# Side-chain substitutions in a minibinder against an FeS cluster biogenesis protein

The target was an FeS cluster biogenesis domain-containing protein from Burkholderiales: MITVTPAAARQILIAAEQAGMEEPLLRIAARFDDDTDELEIGMGFDDRREQDEEIRSEGVILLVSPTSRVPLEGTVLDYVETAPDEFRFVFGRDPQHED

The starting design was an 82-residue minibinder: SLNLFKEKFFLQVIVIRRKKDGKLDYAIMNVYLLDPDKGIFGFEIITKKGNIKRGSLTANTFDVEEFFEIFSKEARDFLRSQ

Computed backbone of the complex, before any changes:
């Protein structure tokens, strides 16, 4: 399953507060194309759907549709400094899931 | 610095591909709402190489998964053109 780091969770909750959201739900959508070896990940605040998997990680509620579940296995959402005073959301792999 | 919700942000899309040498390439796309009544959204795509594409699209939905399908294609096509 996908998880978020404490740093990513804090930034997500800050963004939700700035947007005036009382109960933010962060949708993570993903598609993996076996033919091109491409992973596409999108994230944004959304409403619940009946088939969503809800994952609580570091105080953030993540929404994952059935089609996104497998592409997101072992993925970690982080918020890191990629250059001096430049921070980005990045997606990495959980070391426990690498072979 | 990137702020996920700086200009009424709606969606961020990240496209990652593994090149033949095993190294990763990527594009990051930020989508923001320009005109909610007309459904006009602006976007900026930035690649690992630092190439940038800006544009806008009209969409009749505020559903993140439908936007993901629409905007991921734009990001994927730009990354592939590098």
């Amino acid at each position: 399953m996908i998880t978020v780091t404490p740093a990513a969770a804090r930034q997500i909750l800050i963004a939700a507060e700035q947007a005036g959201m009382e109960e933010p739900l962060l949708r993570i959508a993903a598609r993996f194309d076996d033919d091109t070896d491409e992973l596409e990940i999108g994230m944004g605040f959304d409403d619940r759907r009946e088939q969503d998997e809800e994952i609580r990680s570091e105080g953030v509620i993540l929404l994952v549709s059935p089609t996104s579940r497998v592409p997101l296995e072992g993925t970690v959402l982080d918020y890191v400094e990629t250059a001096p005073d430049e921070f980005r959301f990045v997606f990495g792999r959980d070391p426990q899931h690498e072979d | 610095s990137l702020n996920l919700f700086k200009e009424k942000f709606f969606l961020q899309v990240i496209v990652i591909r593994r090149k033949k040498d095993g190294k990763l390439d990527y594009a990051i796309m930020n989508v923001y709402l320009l005109d909610p009544d007309k459904g006009i959204f602006g976007f900026e795509i930035i690649t690992k190489k630092g190439n940038i594409k800006r544009g806008s699209l009209t969409a009749n939905t505020f559903d993140v998964e439908e936007f993901f399908e629409i905007f991921s294609k734009e990001a994927r096509d730009f990354l592939r053109s590098q």

The site centred on an exposed target strand. The binder's first strand paired with it through backbone hydrogen bonds to target Asp37, Leu39, Ile41 and Met43. The binder's helix lay across the adjoining sheet, between target Glu38 and Glu40 at one end and target Arg27, Asp46 and Arg49 at the other. All structures and binding effects described here were computed, not measured.

Each design was built on, and compared with, the best sequence so far, termed the working design.

## 1. Leucine 4 to phenylalanine, valine 15 to isoleucine

Binder Leu4, in a loop, had no stable contact, while Val15 in the first strand rested against target Glu40. The substitutions were predicted to be neutral and were not kept. Phe4 only grazed target Phe45, and Ile15, another β-branched residue, reproduced the valine's contact.

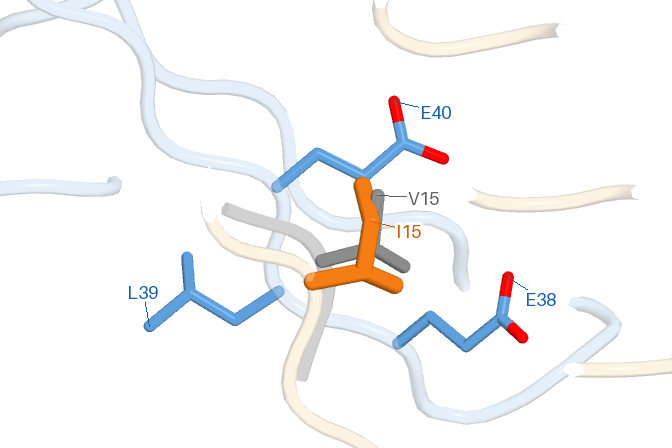
Valine 15 to isoleucine beside target Glu38, Leu39 and Glu40, with the old side chain gray, the new one orange and the target's residues blue. Each close-up shows one of several predicted models, with close polar atoms joined by dashes; the discussion ignores those that don't recur across predictions.

## 2. Valine 13 to tryptophan, isoleucine 16 to tyrosine

In the binder's first strand, Val13 brushed target Ile41 and Gly42, and Ile16 paired with the backbone of target Leu39. This design underperformed in silico and was dropped. Trp13 lay against target Gly42, while Tyr16 kept the pairing and reached target Ile41 and Phe91. These added contacts did not explain the decline, although the larger rings may have been difficult to accommodate.

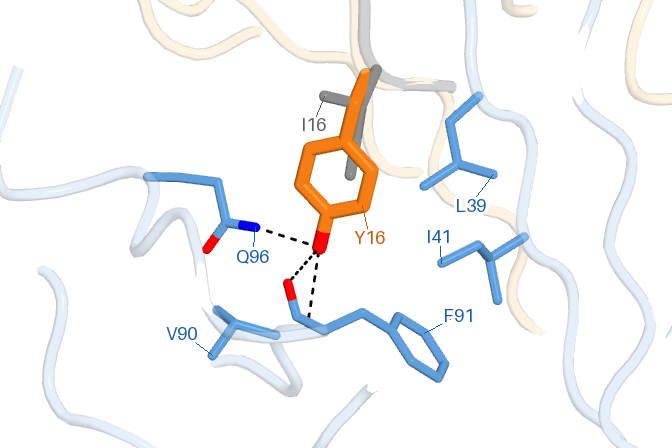
Isoleucine 16 to tyrosine, with target Leu39, Ile41 and Phe91.

## 3. Arginine 17 to glycine, glutamate 65 to arginine

Binder Arg17 lay against target Glu38, and Glu65 in the helix formed salt bridges with target Arg27 and Arg49. Replacing them was predicted to be deleterious, so the working design stood. Arg65 put a positive charge beside both target arginines, a likely source of repulsion. Gly17 retained little contact and may also have loosened the first strand.

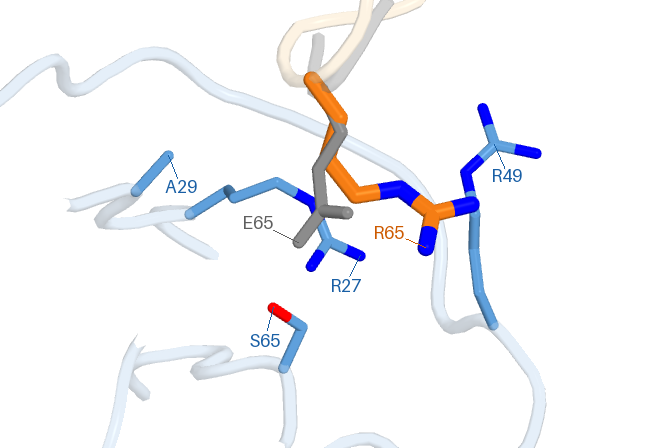
Glutamate 65 to arginine, with target Arg27 and Arg49.

## 4. Aspartate 63 to serine, phenylalanine 68 to valine, arginine 76 to lysine

Binder Asp63, just before the helix, formed a salt bridge with target Arg49 but sat near target Asp46. Within the helix, Phe68 covered target Ala29 to Arg31 and Glu40 to Gly42, and Arg76 paired with target Glu40. The design matched the working design in silico and was not adopted.

Lys76 preserved its salt bridge, whereas Ser63 lost one and Val68 contacted only target Gly42. Relief of repulsion from target Asp46 may have offset those losses.

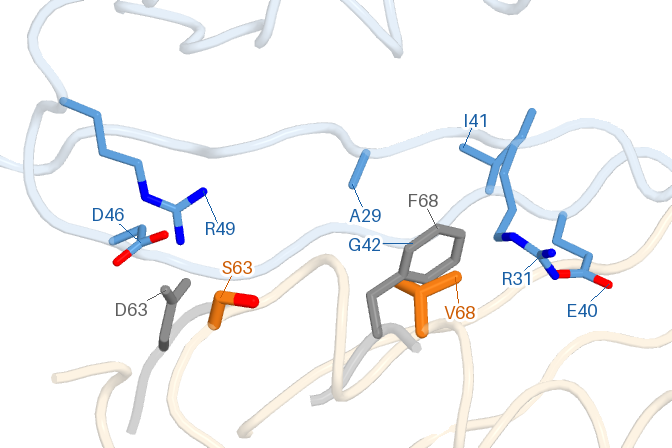
Phenylalanine 68 to valine and aspartate 63 to serine, with target Gly42, Asp46 and Arg49.

## 5. Isoleucine 28 to arginine, phenylalanine 68 to tyrosine

Ile28, in the binder's second strand, leaned on target Arg88, while Phe68 covered the sheet around target Ala29 and Gly42. The pair underperformed in silico and was discarded. Arg28 hydrogen-bonded to the backbone of target Phe89 but brought like charge near target Arg88. Tyr68 bonded to the backbone of target Arg31 and Glu40, perhaps without repaying the cost of burying its hydroxyl. Either substitution could have been responsible.

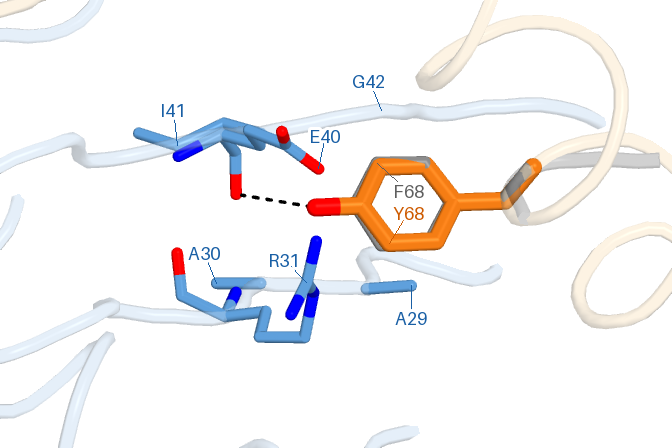
Phenylalanine 68 to tyrosine, with target Ala29, Arg31, Glu40 and Gly42.

## 6. Serine 1 to asparagine, lysine 6 to arginine, lysine 19 to glutamate

Binder Ser1 and Lys6, in the opening loop, and Lys19, in the first strand, had no lasting target contacts. The predicted effect was neutral, and nothing was carried forward. The replacements likewise stayed out of the interface, although binder Glu69 gained a salt bridge with target Arg31.

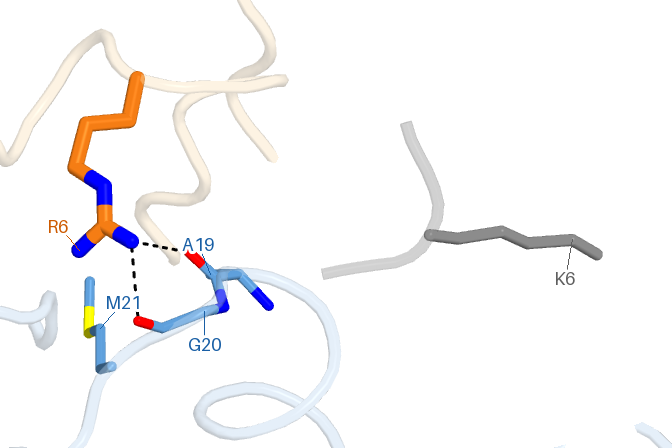
Lysine 6 to arginine, with the old binder laid onto the new pose and target Ala19, Gly20 and Met21 shown.

## 7. Asparagine 30 to aspartate, valine 64 to serine

Binder Asn30, in the second strand, had no regular partner, and Val64 in the helix sat against target Arg27, Gly44 and Asp46. This design outperformed the working design in silico and replaced it. Ser64 hydrogen-bonded to target Arg27, Asp46 and Arg49, and binder Phe9 gained contact with target Phe45.

A hydroxyl plausibly suited this charged patch. However, Asp30 changed at the same time and could have contributed through its charge, even without a stable contact.

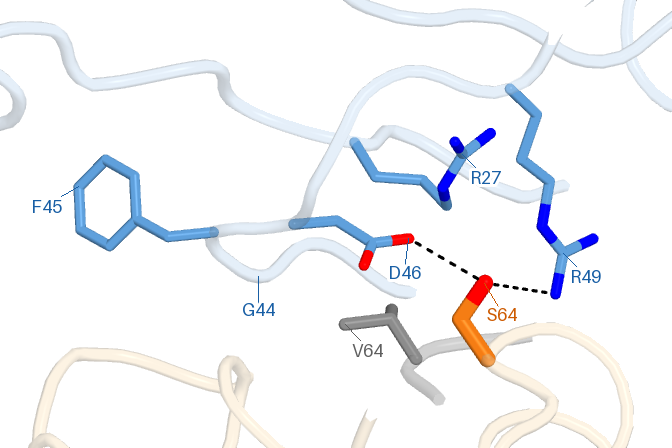
Valine 64 to serine, with target Arg27, Asp46 and Arg49.

## 8. Lysine 8 to arginine, isoleucine 46 to lysine, phenylalanine 68 to tyrosine

Binder Lys8 was an unengaged loop residue, Ile46 in the third strand skimmed target Arg88, and Phe68 lay across the target sheet. The combination was predicted to be strongly deleterious and was rejected. The binder could not be placed reliably, so its contacts were unknown. Repulsion between Lys46 and target Arg88 was one possible cause, and a poorly accommodated Tyr68 hydroxyl another.

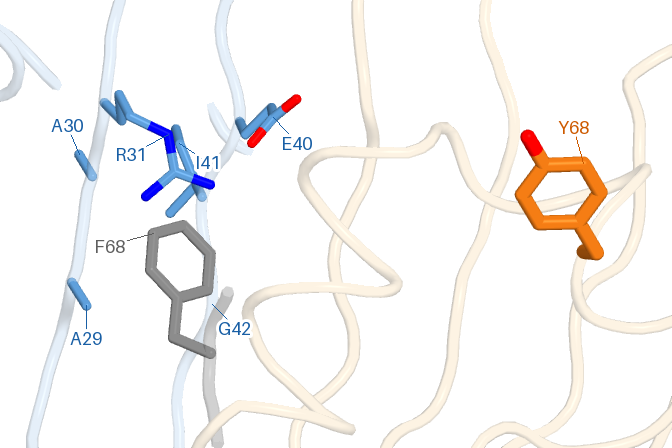
Phenylalanine 68 to tyrosine, laid onto the earlier design's pose beside target Ala29, Arg31 and Gly42.

## 9. Phenylalanine 9 to histidine, isoleucine 16 to leucine, serine 64 to alanine

Binder Phe9, in a loop, contacted target Gly44 and Phe45, Ile16 paired with target Leu39, and Ser64 bonded to target Arg27, Asp46 and Arg49. The design underperformed in silico and was set aside. Leu16 kept the backbone pairing, but His9 disengaged and Ala64 lost the hydrogen bonds. Either loss may have mattered, as may leucine's weaker preference for strands.

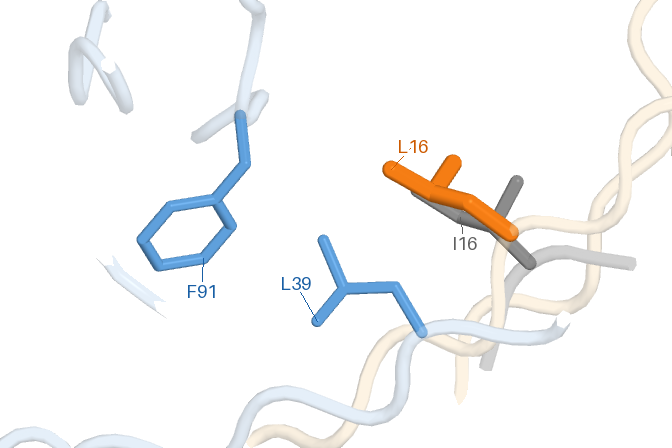
Isoleucine 16 to leucine, with target Leu39 and Phe91.

## 10. Leucine 4 to methionine, leucine 11 to glutamine

Binder Leu4 had no persistent contact, and Leu11 in the first strand lightly touched target Met43 and Gly44. These substitutions were predicted to be highly deleterious and were not retained. No dependable model of the complex emerged. Because position 4 had tolerated phenylalanine, suspicion fell on the polar Gln11 near target Met43, although its effect was not isolated.

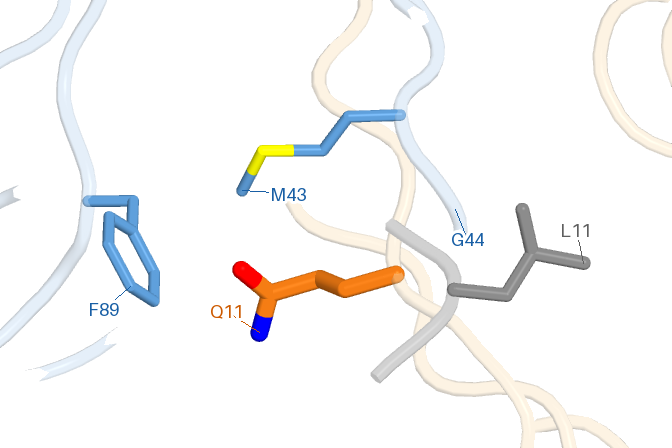
Leucine 11 to glutamine, laid onto the earlier design's pose beside target Met43, Gly44 and Phe89.

## 11. Glutamine 12 to histidine, valine 13 to threonine, isoleucine 16 to threonine

Binder Gln12 and Ile16 paired with the backbones of target Met43 and Leu39, respectively, while Val13 grazed target Ile41 and Gly42. In silico, the design underperformed, leaving the working design in place. Both pairings survived, His12 reached target Phe89, and Thr13 met target Gly42. The contacts offered no clear explanation, but two polar threonines may have weakened the strand's hydrophobic packing.

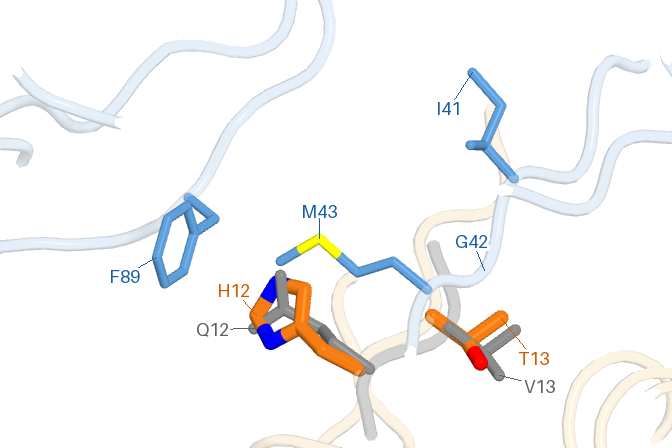
Glutamine 12 to histidine and valine 13 to threonine, with target Gly42, Met43 and Phe89.

## 12. Leucine 11 to phenylalanine, isoleucine 14 to methionine

Binder Leu11 made only marginal contact with target Met43 and Gly44, while Ile14 paired with target Ile41 and touched target Phe91. The pair was predicted to be beneficial and entered the working design. Phe11 settled against target Met43, and Met14 added target Val90 to the existing contacts. Binder Ser1 and Leu2 also engaged target Asp46. Fuller hydrophobic coverage probably helped, though neither substitution was tested alone.

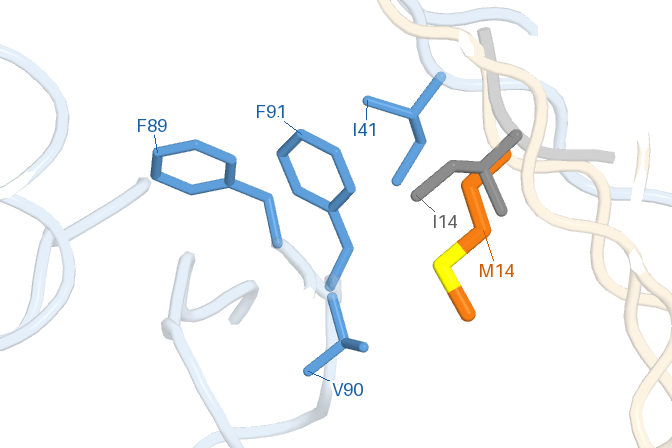
Isoleucine 14 to methionine, with target Ile41, Val90 and Phe91.

## 13. Phenylalanine 5 to lysine, glutamine 12 to serine

In the working design, binder Phe5 reached from its loop to target Ala19, Met21 and Phe45, and Gln12 paired with and lay against target Met43. The design was predicted to be neutral and was not taken forward. Lys5 lost those loop contacts, which suggested that they were dispensable. Ser12 kept both interactions, consistent with backbone pairing needing no long side chain.

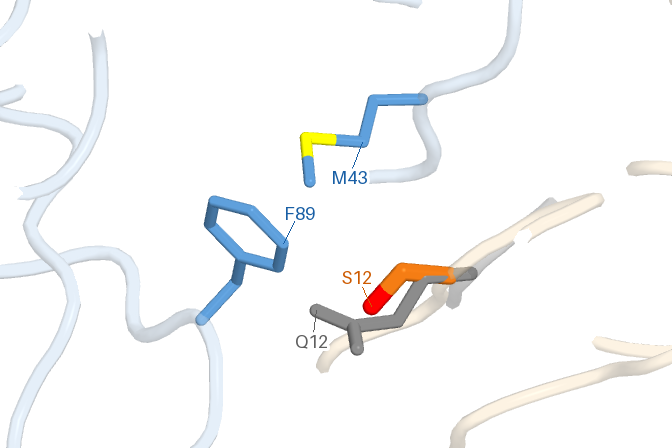
Glutamine 12 to serine, with target Met43 and Phe89.

## 14. Phenylalanine 10 to alanine, glutamine 12 to serine, isoleucine 46 to valine

Binder Phe10, in the first strand, contacted target Leu26, Met43, Phe45 and Phe89. Gln12 paired with target Met43, and Ile46 rested on target Arg88. The design outperformed its parent in silico and became the working design.

Ser12 and Val46 preserved their contacts. Ala10 merely brushed target Gly44, but binder Phe9 now covered target Met43, Gly44 and Phe45. Removing one ring may have made room for its neighbour, although the three substitutions could not be separated.

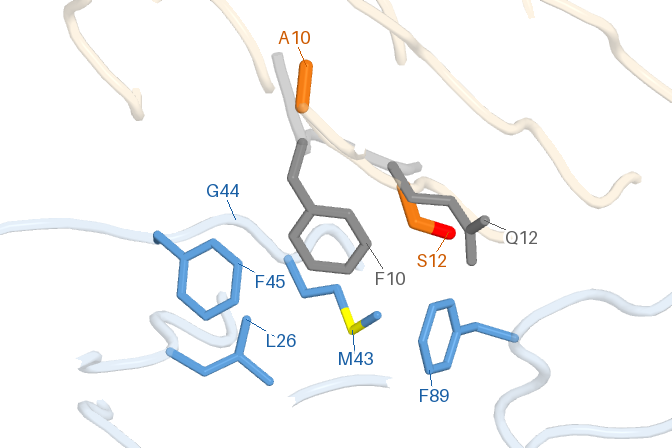
Glutamine 12 to serine and phenylalanine 10 to alanine, with target Leu26, Met43, Phe45 and Phe89.

## 15. Phenylalanine 67 to methionine, arginine 80 to aspartate

In the binder's helix, Phe67 had no consistent target contact, while Arg80 formed a salt bridge with target Glu38. The substitutions were predicted to be deleterious and were dropped. Asp80 faced that glutamate with like charge, a probable penalty even though binder Arg17 took over the salt bridge. Met67 remained outside the interface but may have altered the binder's own packing.

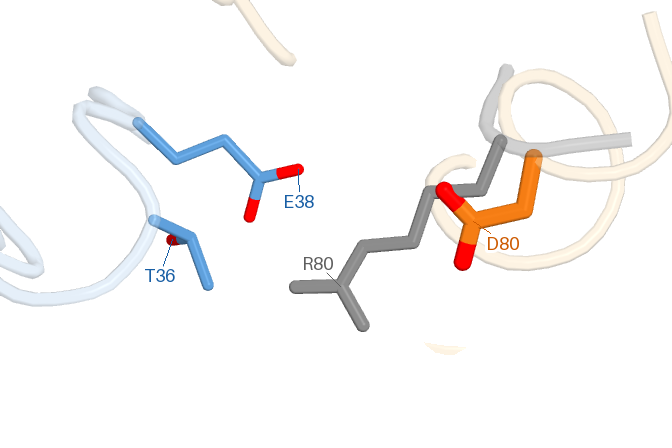
Arginine 80 to aspartate, with target Thr36 and Glu38.

## 16. Arginine 17 to glutamate, glutamate 44 to valine, serine 64 to isoleucine

Binder Arg17 touched target Glu38, and Ser64 bonded to target Asp46 and Arg49. Binder Glu44, in the third strand, paired with target Arg88 close to target Glu86. The design performed comparably in silico and was not adopted.

Glu17 brought like charge to target Glu38, Val44 shed both an attraction and a repulsion, and Ile64 lay against target Arg27, Gly44 and Asp46. Packing may therefore have compensated for hydrogen bonding at position 64.

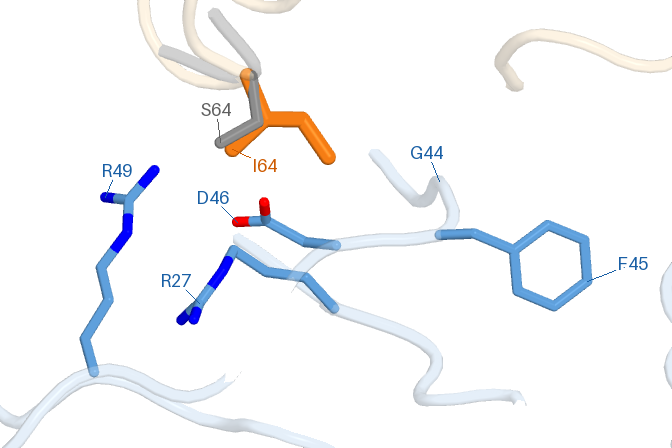
Serine 64 to isoleucine, with target Arg27, Gly44, Asp46 and Arg49.

## The final design and the target's preferences

Design 14 was the best overall and far outperformed the start in silico. It combined Asp30 and Ser64 from design 7, Phe11 and Met14 from design 12, and its own Ala10, Ser12 and Val46.

Its sequence was: SLNLFKEKFAFSVMVIRRKKDGKLDYAIMDVYLLDPDKGIFGFEIVTKKGNIKRGSLTANTFDSEEFFEIFSKEARDFLRSQ

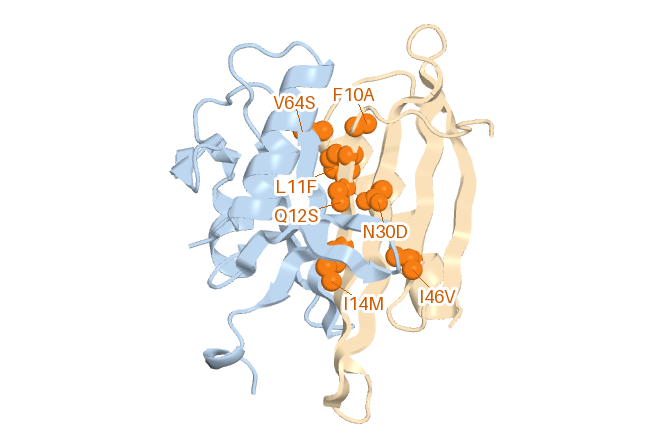
The final complex, with the target pale blue, the binder pale orange and side chains that differ from the start as orange spheres.

The final interface was modelled with confidence. The predictions favored a strand whose positions 12, 14, 16 and 18 paired with the backbones of target Met43, Ile41, Leu39 and Asp37. Hydrophobic side chains reinforced it: binder Phe9 and Phe11 around target Met43, and Met14 against target Val90 and Phe91. Small residues sufficed at binder positions 10 and 12, and no design improved on Val13 and Ile16. On the helix, Phe68 covered the target sheet broadly, although valine was tolerated in one combination, and position 64 accepted either hydrogen bonding or packing.

Around this core, the predictions favored complementary charge. Binder Asp63 and Glu65 met target Arg49, binder Glu69 met target Arg31, and binder Asp30 and Glu44 met target Arg88. Basic residues at binder positions 76 and 80 answered target Glu40 and Glu38.

Because every design combined substitutions, the features to avoid remained inferences. The predictions disfavored designs with positive charge at binder positions 28, 46 or 65, negative charge at 80, tyrosine at 68, polar residues at 9 or 11, or bulky aromatic or polar residues at 13 and 16.